# A nanobody against a Panagrolaimus BTB protein

A methionine in a loop, with its flexible, sulfur-bearing side chain, was the landmark of this site on a BTB domain-containing protein from Panagrolaimus. The binder was a nanobody (VHH). Every structure and outcome here was predicted by computation, and none was checked by experiment.

Target sequence: MSFLSATEKLFESKEDSDVTFIIDRKELHAHQLILINRSSVFKAMIKGPMAPANQIHEISDPKVTFNDFNNFLKFLYTDKCDIRNYEHAEVLLHLN

Starting nanobody: EVQLVESGGGLVQAGGSLRLSCVASGISLRYNLVAWYRQPPGNERDWVATIHVIITNYADSVKGRFTVSRDNAKNTLYLQMNSLEPEDTATYYCWDDRSKIWGQGTLVTVSS

Backbone model:
Amino acid sequence: MSFLSATEKLFESKEDSDVTFIIDRKELHAHQLILINRSSVFKAMIKGPMAPANQIHEISDPKVTFNDFNNFLKFLYTDKCDIRNYEHAEVLLHLN
Amino acid sequence: EVQLVESGGGLVQAGGSLRLSCVASGISLRYNLVAWYRQPPGNERDWVATIHVIITNYADSVKGRFTVSRDNAKNTLYLQMNSLEPEDTATYYCWDDRSKIWGQGTLVTVSS
Repeated sequence: MSFLSATEKLFESKEDSDVTFIIDRKELHAHQLILINRSSVFKAMIKGPMAPANQIHEISDPKVTFNDFNNFLKFLYTDKCDIRNYEHAEVLLHLN
Repeated sequence: EVQLVESGGGLVQAGGSLRLSCVASGISLRYNLVAWYRQPPGNERDWVATIHVIITNYADSVKGRFTVSRDNAKNTLYLQMNSLEPEDTATYYCWDDRSKIWGQGTLVTVSS
């Protein structure tokens, strides 16, 4: 089994998630260890002084949809990119 | 050379308002995670607010009173401070997370 297949299963299961994003009034659960090692912005959000004690992060930019954010997180786990709205991809790429 | 220069500090009475500016040169702030910190006299530097393209957040002590914003055309970060209280007295610094550079600070004194 590939590393890619294993991390994709982790992303889909959300098992042992330790960080939550609120976007479009929906919860999206994820794993800090993956995010902080793949994105300096998430490292600042999760480990820096802005980090809430409960690790629930509200995403306020109306141009970022739940599906775009979910696809970006999946990219951080798997290196698979499924960007369907090109005009939003630039914003999400700066998360890395 | 990357520089951040804060301005707009001064003396203000409790209940008043003040707007701080942080002008960047040598880098663009547009996509960076940038923040305001403050250092009260005799105390450590405390986080105040952060702005990024996807997220903006504030320390609990300033929520509802302070608003961070950015003007990308001017490469400038702002902090609008309303309903100021004496405990808001501090030197205010801007910080750019990408370059790891601090500004020199601007002093805010809130009198009762």

Numbering is sequential along each chain and follows no antibody scheme. In the starting model, the landmark, target Met50, lay against binder Trp47, Thr50 and Ile55. The binder's CDR2 loop supplied most of the contacts, while Tyr31 of CDR1 reached target Glu90 and His94. Each mutant was compared with its parent, the best design up to that point.

## CDR2 and the surface around target Met50

Replacing tyrosine 31 with phenylalanine, threonine 50 with leucine and isoleucine 55 with valine gave a far poorer predicted binder. In the parent, Tyr31 hydrogen-bonded to target Glu90, Thr50 touched target Met50, and Ile55 met target Met45 and Met50. The mutant could not be placed reliably, and no single replacement could be blamed.

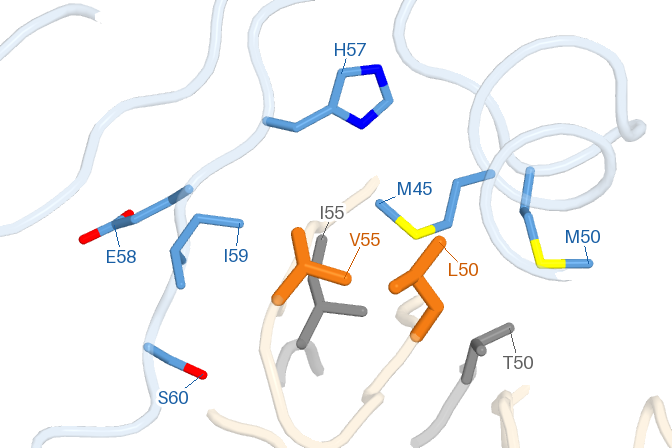
Isoleucine 55 to valine and threonine 50 to leucine near target Met45 and Met50, with old side chains gray, new ones orange and target residues blue. Each close-up shows one of several predicted models, with close polar atoms joined by dashes; the description keeps to bonds found in a majority of the models.

Isoleucine 54 to tyrosine made the modelled interaction much weaker. Binder Ile54 had rested against target Ile59 and Leu95, with a main-chain hydrogen bond to target Ser60. No dependable binding geometry emerged with tyrosine, whose long ring and polar tip may have fitted this hydrophobic recess badly.

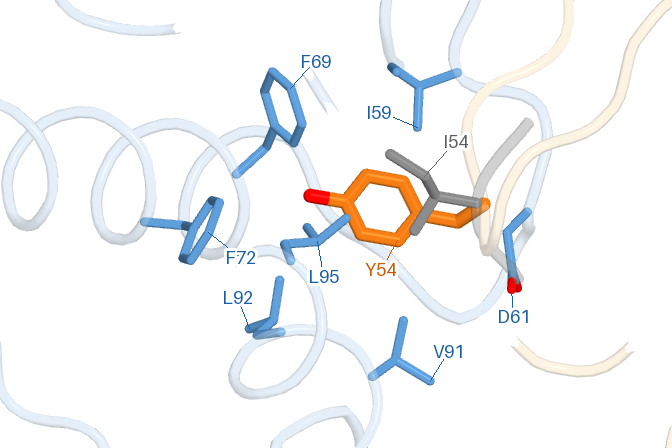
Isoleucine 54 to tyrosine among target Ile59, Phe69 and Leu95.

Isoleucine 55 to leucine was expected to reduce affinity sharply. Leucine kept the contact with target Met45 but exchanged target Met50 for Ile59. Binder Ile54 gained target Asp61, while binder Asn57 lost its hydrogen bond to the target Met50 backbone. Since the two side chains are isomers, their different branching probably loosened the hold on that loop.

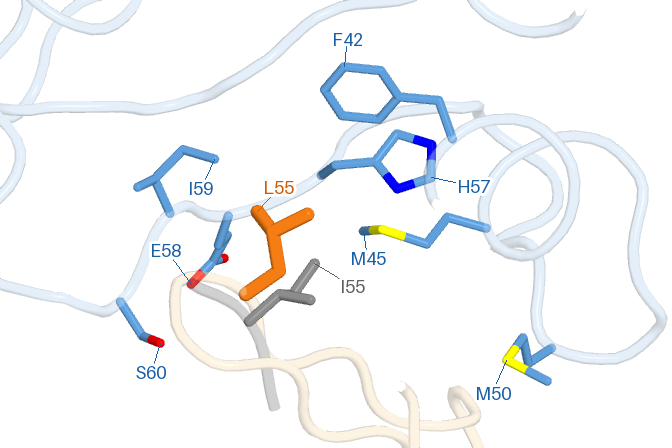
Isoleucine 55 to leucine beside target Met45, Met50 and Ile59.

Histidine 52 to threonine was predicted to destabilize the complex greatly. The binder's imidazole ring had leaned on target Val41, in a helix. The shorter threonine may have been unable to span that gap, although the mutant's placement was too uncertain to tell.

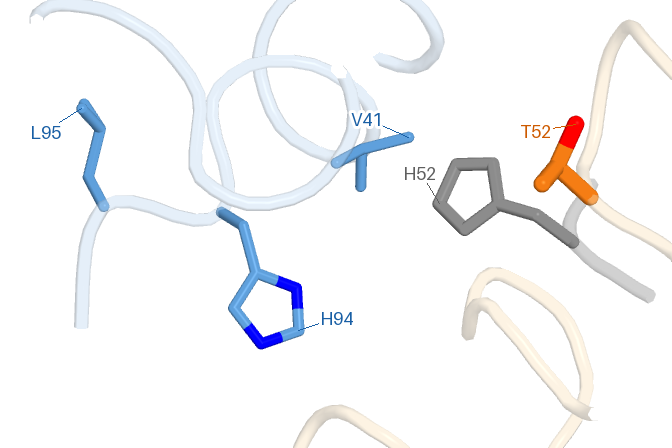
Histidine 52 to threonine near target Val41, His94 and Leu95.

With tyrosine 31 to valine, valine 53 to tyrosine and threonine 56 to aspartate, the modelled interaction became far weaker. Besides the Tyr31 contacts, the parent had Val53 against target Val91 and Thr56 grazing target Ser60. The mutant yielded no trustworthy complex, so the effects of size and charge could not be separated.

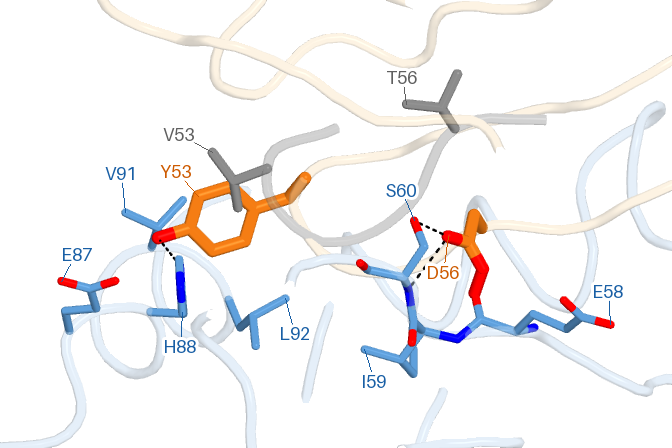
Valine 53 to tyrosine and threonine 56 to aspartate near target Glu58, Ser60 and Val91.

## Positions at the rim

Arginine 30 to glutamate, in CDR1, was expected to enhance affinity, and this mutant became the parent. Neither side chain contacted the target steadily. Neighbouring Tyr31, however, moved its packing from target His94 to Val91 and Leu92 and formed a backbone hydrogen bond to target His94, while binder Ile54 lost target Leu95. The charge reversal seemed to act indirectly, by a route the contacts did not reveal.

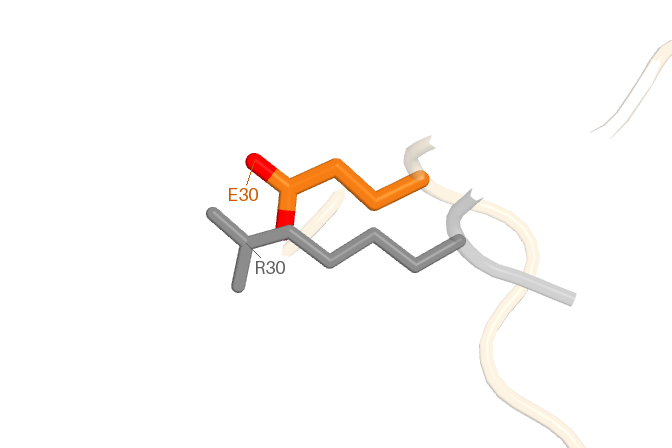
Arginine 30 to glutamate, with no target residue near enough to draw.

Asparagine 57 to serine left predicted affinity about the same. In this parent, Asn57 of CDR2 no longer had a persistent partner. The smaller serine touched target Met50 without evident benefit and was not carried forward.

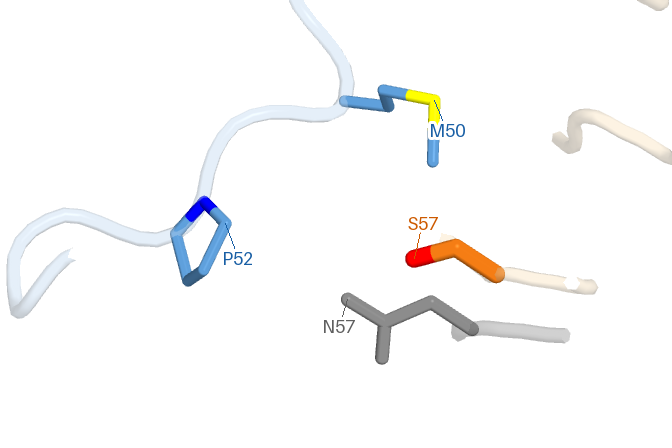
Asparagine 57 to serine beside target Met50 and Pro52.

## The target's C-terminal helix and tail

Valine 53 to leucine produced a much poorer predicted binder. Valine had sat against target Leu92, whereas leucine reached target Val41, His94 and Leu95. The nanobody shifted, and its Tyr31 left target Val91 and Leu92 to lie against His94. The extra carbon plausibly pushed the binder out of its seat on the helix.

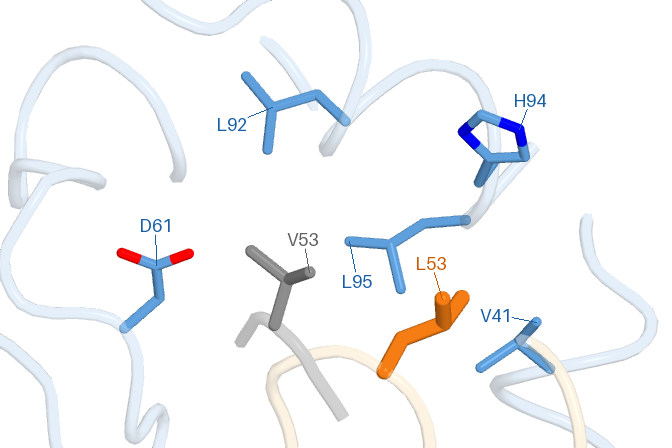
Valine 53 to leucine among target Val41, Leu92, His94 and Leu95.

Together, valine 53 to histidine, isoleucine 54 to phenylalanine and threonine 56 to histidine were predicted to destabilize the complex severely. Parent Val53 had touched target Leu92, Ile54 had met target Met45 and Ile59, and Thr56 had brushed target Ser60. The added rings may have overcrowded CDR2, but no reliable arrangement was found to confirm this.

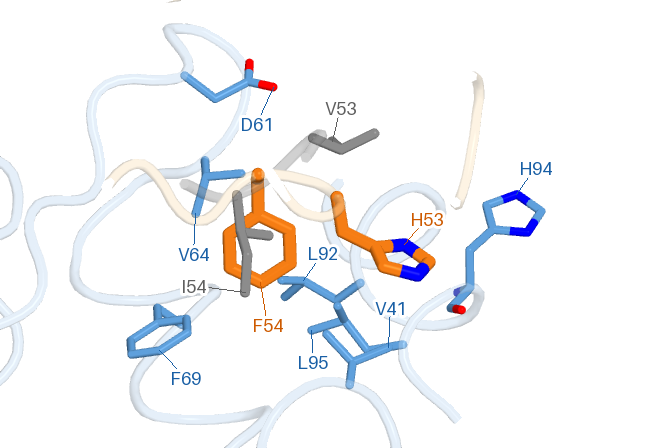
Isoleucine 54 to phenylalanine and valine 53 to histidine near target Val64, Phe69 and Leu92.

Valine 53 to phenylalanine weakened the modelled interaction greatly. The ring traded target Leu92 for Val91, His94 and Leu95, and the binder moved, again drawing its Tyr31 off target Val91 and Leu92. As with leucine, more hydrophobic surface apparently could not compensate for the displacement.

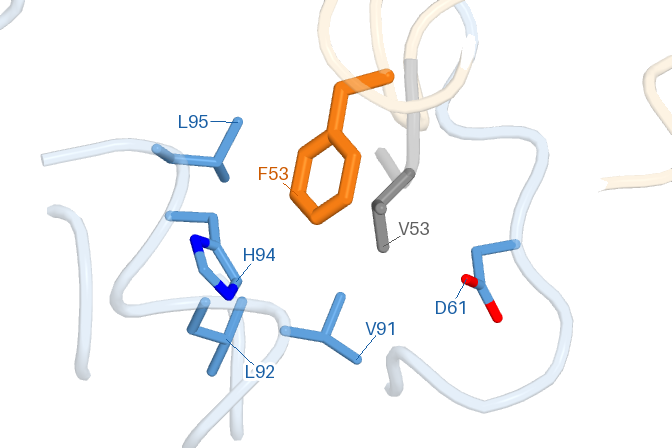
Valine 53 to phenylalanine beside target Val91, His94 and Leu95.

In CDR3, arginine 98 to serine was expected to reduce affinity substantially. The long arginine had lain against target His94, while serine found no lasting contact. The nanobody repositioned and its Tyr31 lost the helix contacts, suggesting that Arg98 had braced this side of the interface.

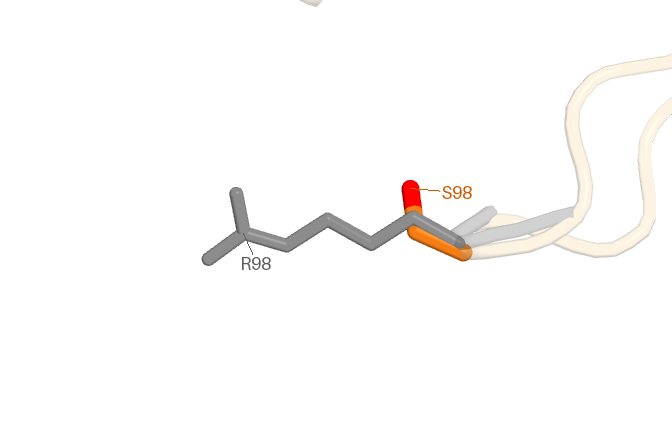
Arginine 98 to serine, with the old binder overlaid on the new pose and no target residue close enough to draw.

Tyrosine 31 to methionine gave a far poorer predicted binder. Methionine touched only target His94, giving up target Val91, Leu92 and the backbone hydrogen bond. As the pose changed, binder His52 and Val53 lost their contacts with target Leu92, and binder Arg98 left target His94. A flexible chain seemed a poor substitute for the broad, rigid ring.

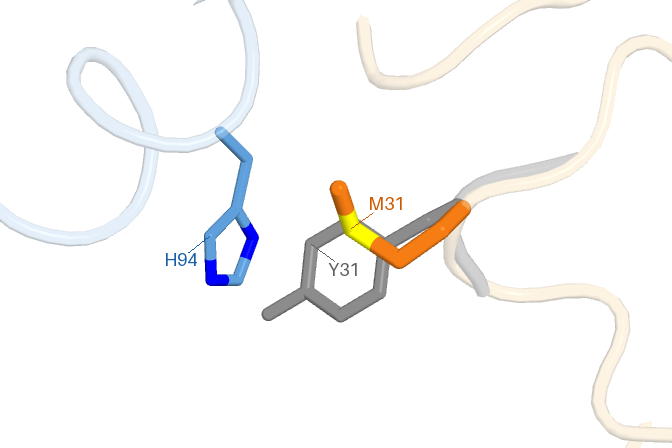
Tyrosine 31 to methionine near target His94, with the old binder overlaid on the new pose.

After valine 53 to methionine, the modelled interaction was much weaker. Where valine had met target Leu92, no contacts could be assigned with confidence. Even a flexible side chain fared badly, which pointed to size as the likely limit here.

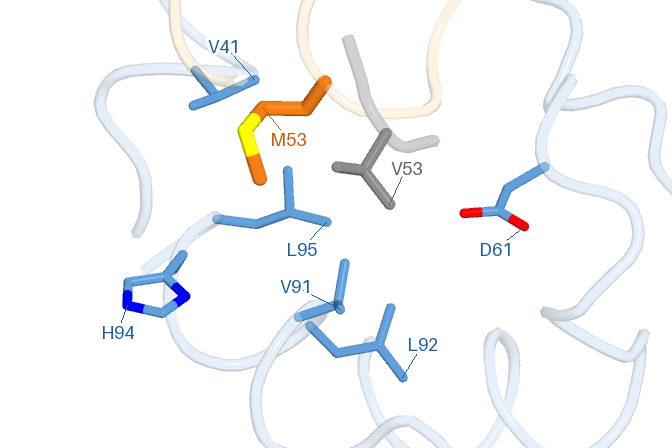
Valine 53 to methionine near target Val41, Val91 and Leu92.

The combination of threonine 50 to glutamate, valine 53 to methionine and arginine 98 to threonine was predicted to destabilize the complex heavily. The original residues had touched target Met50, Leu92 and His94, respectively, and the mutant had no credible placement. Binder Met53 had already been damaging alone, so little could be learned about the other two replacements.

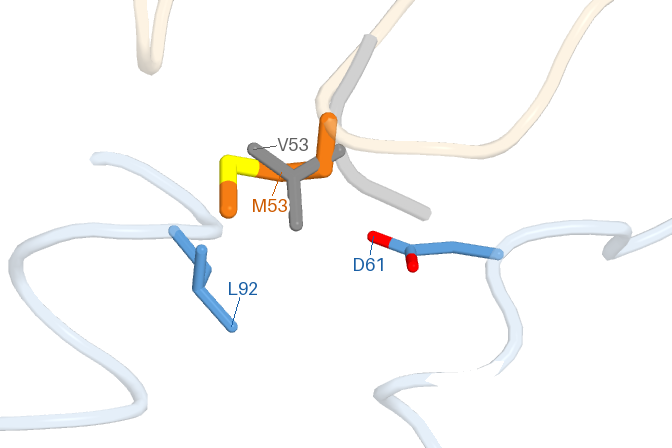
Valine 53 to methionine near target Asp61 and Leu92, with the mutant overlaid on the earlier design's pose.

Tyrosine 31 to aspartate was expected to reduce affinity. Aspartate touched and hydrogen-bonded to target His94 but abandoned target Val91 and Leu92, and the binder shifted. That polar bond may explain why the penalty was milder than with methionine, though neither replaced the ring's hydrophobic packing.

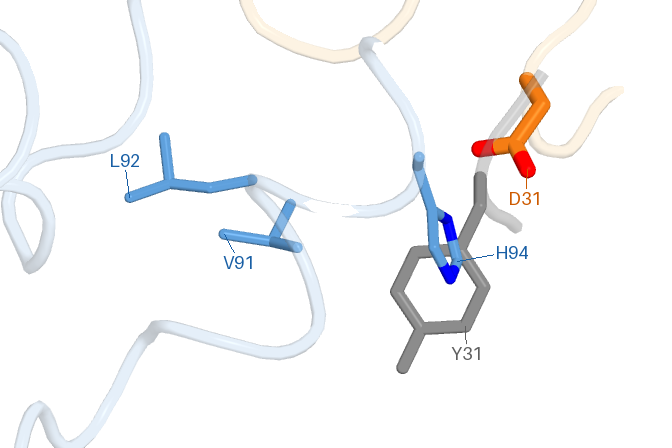
Tyrosine 31 to aspartate beside target Val91, Leu92 and His94.

## The target's Met45 helix and neighbouring strand

Leucine 33 to valine, in CDR1, made a much poorer predicted binder. Leucine had reached target Ala44, whereas valine met target Met45 and Met50 in an altered pose. Binder Tyr31 and His52 both lost contact with target Leu92. The shorter side chain perhaps made the nanobody settle differently, at a cost elsewhere.

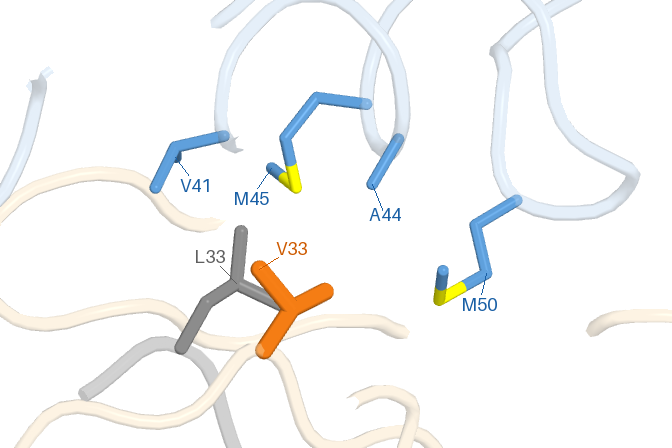
Leucine 33 to valine near target Ala44, Met45 and Met50.

Threonine 56 to alanine strengthened the modelled interaction and joined Glu30 in the parent. Threonine had only skimmed target Ser60, but alanine formed a backbone-to-backbone hydrogen bond with Glu58 in the target's strand. The nanobody shifted, bringing its Thr50 and His52 onto target Met45 and its Val53 onto target Val41. Binder Tyr31 lost target Leu92 and its bond to target His94, and binder His52 lost its bond to the target Leu92 backbone, so those contacts were dispensable in this pose. Trimming the side chain probably let the two main chains approach.

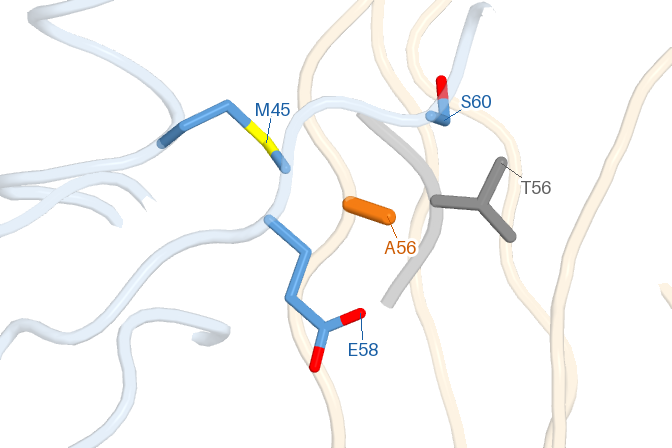
Threonine 56 to alanine near target Met45, Glu58 and Ser60.

Leucine 33 to methionine, isoleucine 55 to leucine and asparagine 57 to serine were together predicted to stabilize the complex, and all were kept. Binder Leu33 had touched target Met50 in this parent, and the longer methionine added target Ala44 and Met45. Binder Leu55 retained target Phe42 and Met45 and exchanged target His57 for Phe21. Binder Ser57 kept only target Pro52, giving up asparagine's hydrogen bonds to target His57 and the Met45 and Met50 backbones. Elsewhere, binder Trp47 gained target Pro52, binder Trp95 and Asp97 gained target Met50, and binder Ile54 lost target Ile59.

Broader packing may have outweighed the lost hydrogen bonds, but no one replacement could take the credit. In earlier parents, Leu55 alone had been very harmful and Ser57 neutral, so their effects may have depended on the new pose or on accompanying replacements.

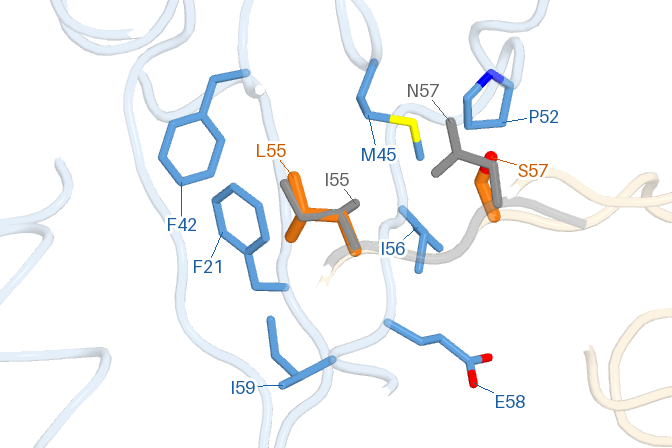
Isoleucine 55 to leucine and asparagine 57 to serine among target Phe21, Phe42, Met45 and Pro52.

## The whole interface

The best design overall carried Glu30, Met33, Leu55, Ala56 and Ser57. It was a far better predicted binder than the starting nanobody, and its interface was modelled with confidence.

Final nanobody: EVQLVESGGGLVQAGGSLRLSCVASGISLEYNMVAWYRQPPGNERDWVATIHVILASYADSVKGRFTVSRDNAKNTLYLQMNSLEPEDTATYYCWDDRSKIWGQGTLVTVSS

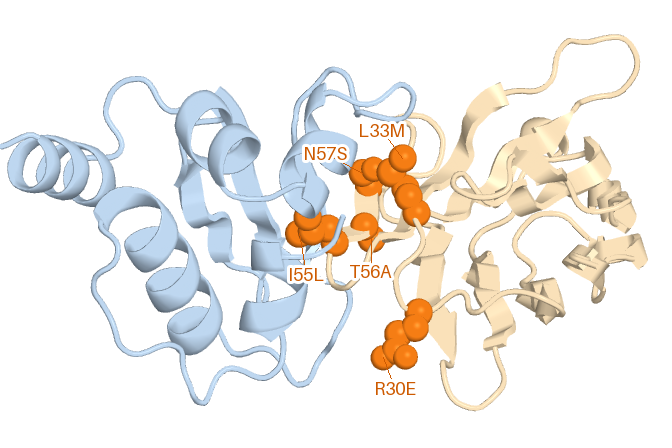
The final complex, with the target pale blue, the binder pale orange and side chains that differ from the start as orange spheres.

The predictions favored a binder that surrounded target Met45 and Met50 with largely nonpolar surface. Binder Met33 and Thr50 touched both, while Tyr37, Trp47 and Trp95 added rings around target Met50. In CDR2, they favored aliphatic side chains: compact Val53 against target Val41, Val91 and Leu92, Ile54 towards target Val64 and Phe69, and Leu55, in its final context, against target Phe21 and Phe42. A small residue suited binder position 56, whose backbone paired with target Glu58 as that of Ile54 did with target Ser60.

Around this core, the models preferred the binder's aromatic Tyr31 on target Val91 and Leu95, its His52 ring on target Val41 and Met45, and its long Arg98 reaching the backbone of target Asn96, with glutamate over arginine at binder position 30. They disfavored enlarging Val53, putting an aromatic ring at position 54, removing the ring at 31, and shortening the side chains at 33, 52 or 98.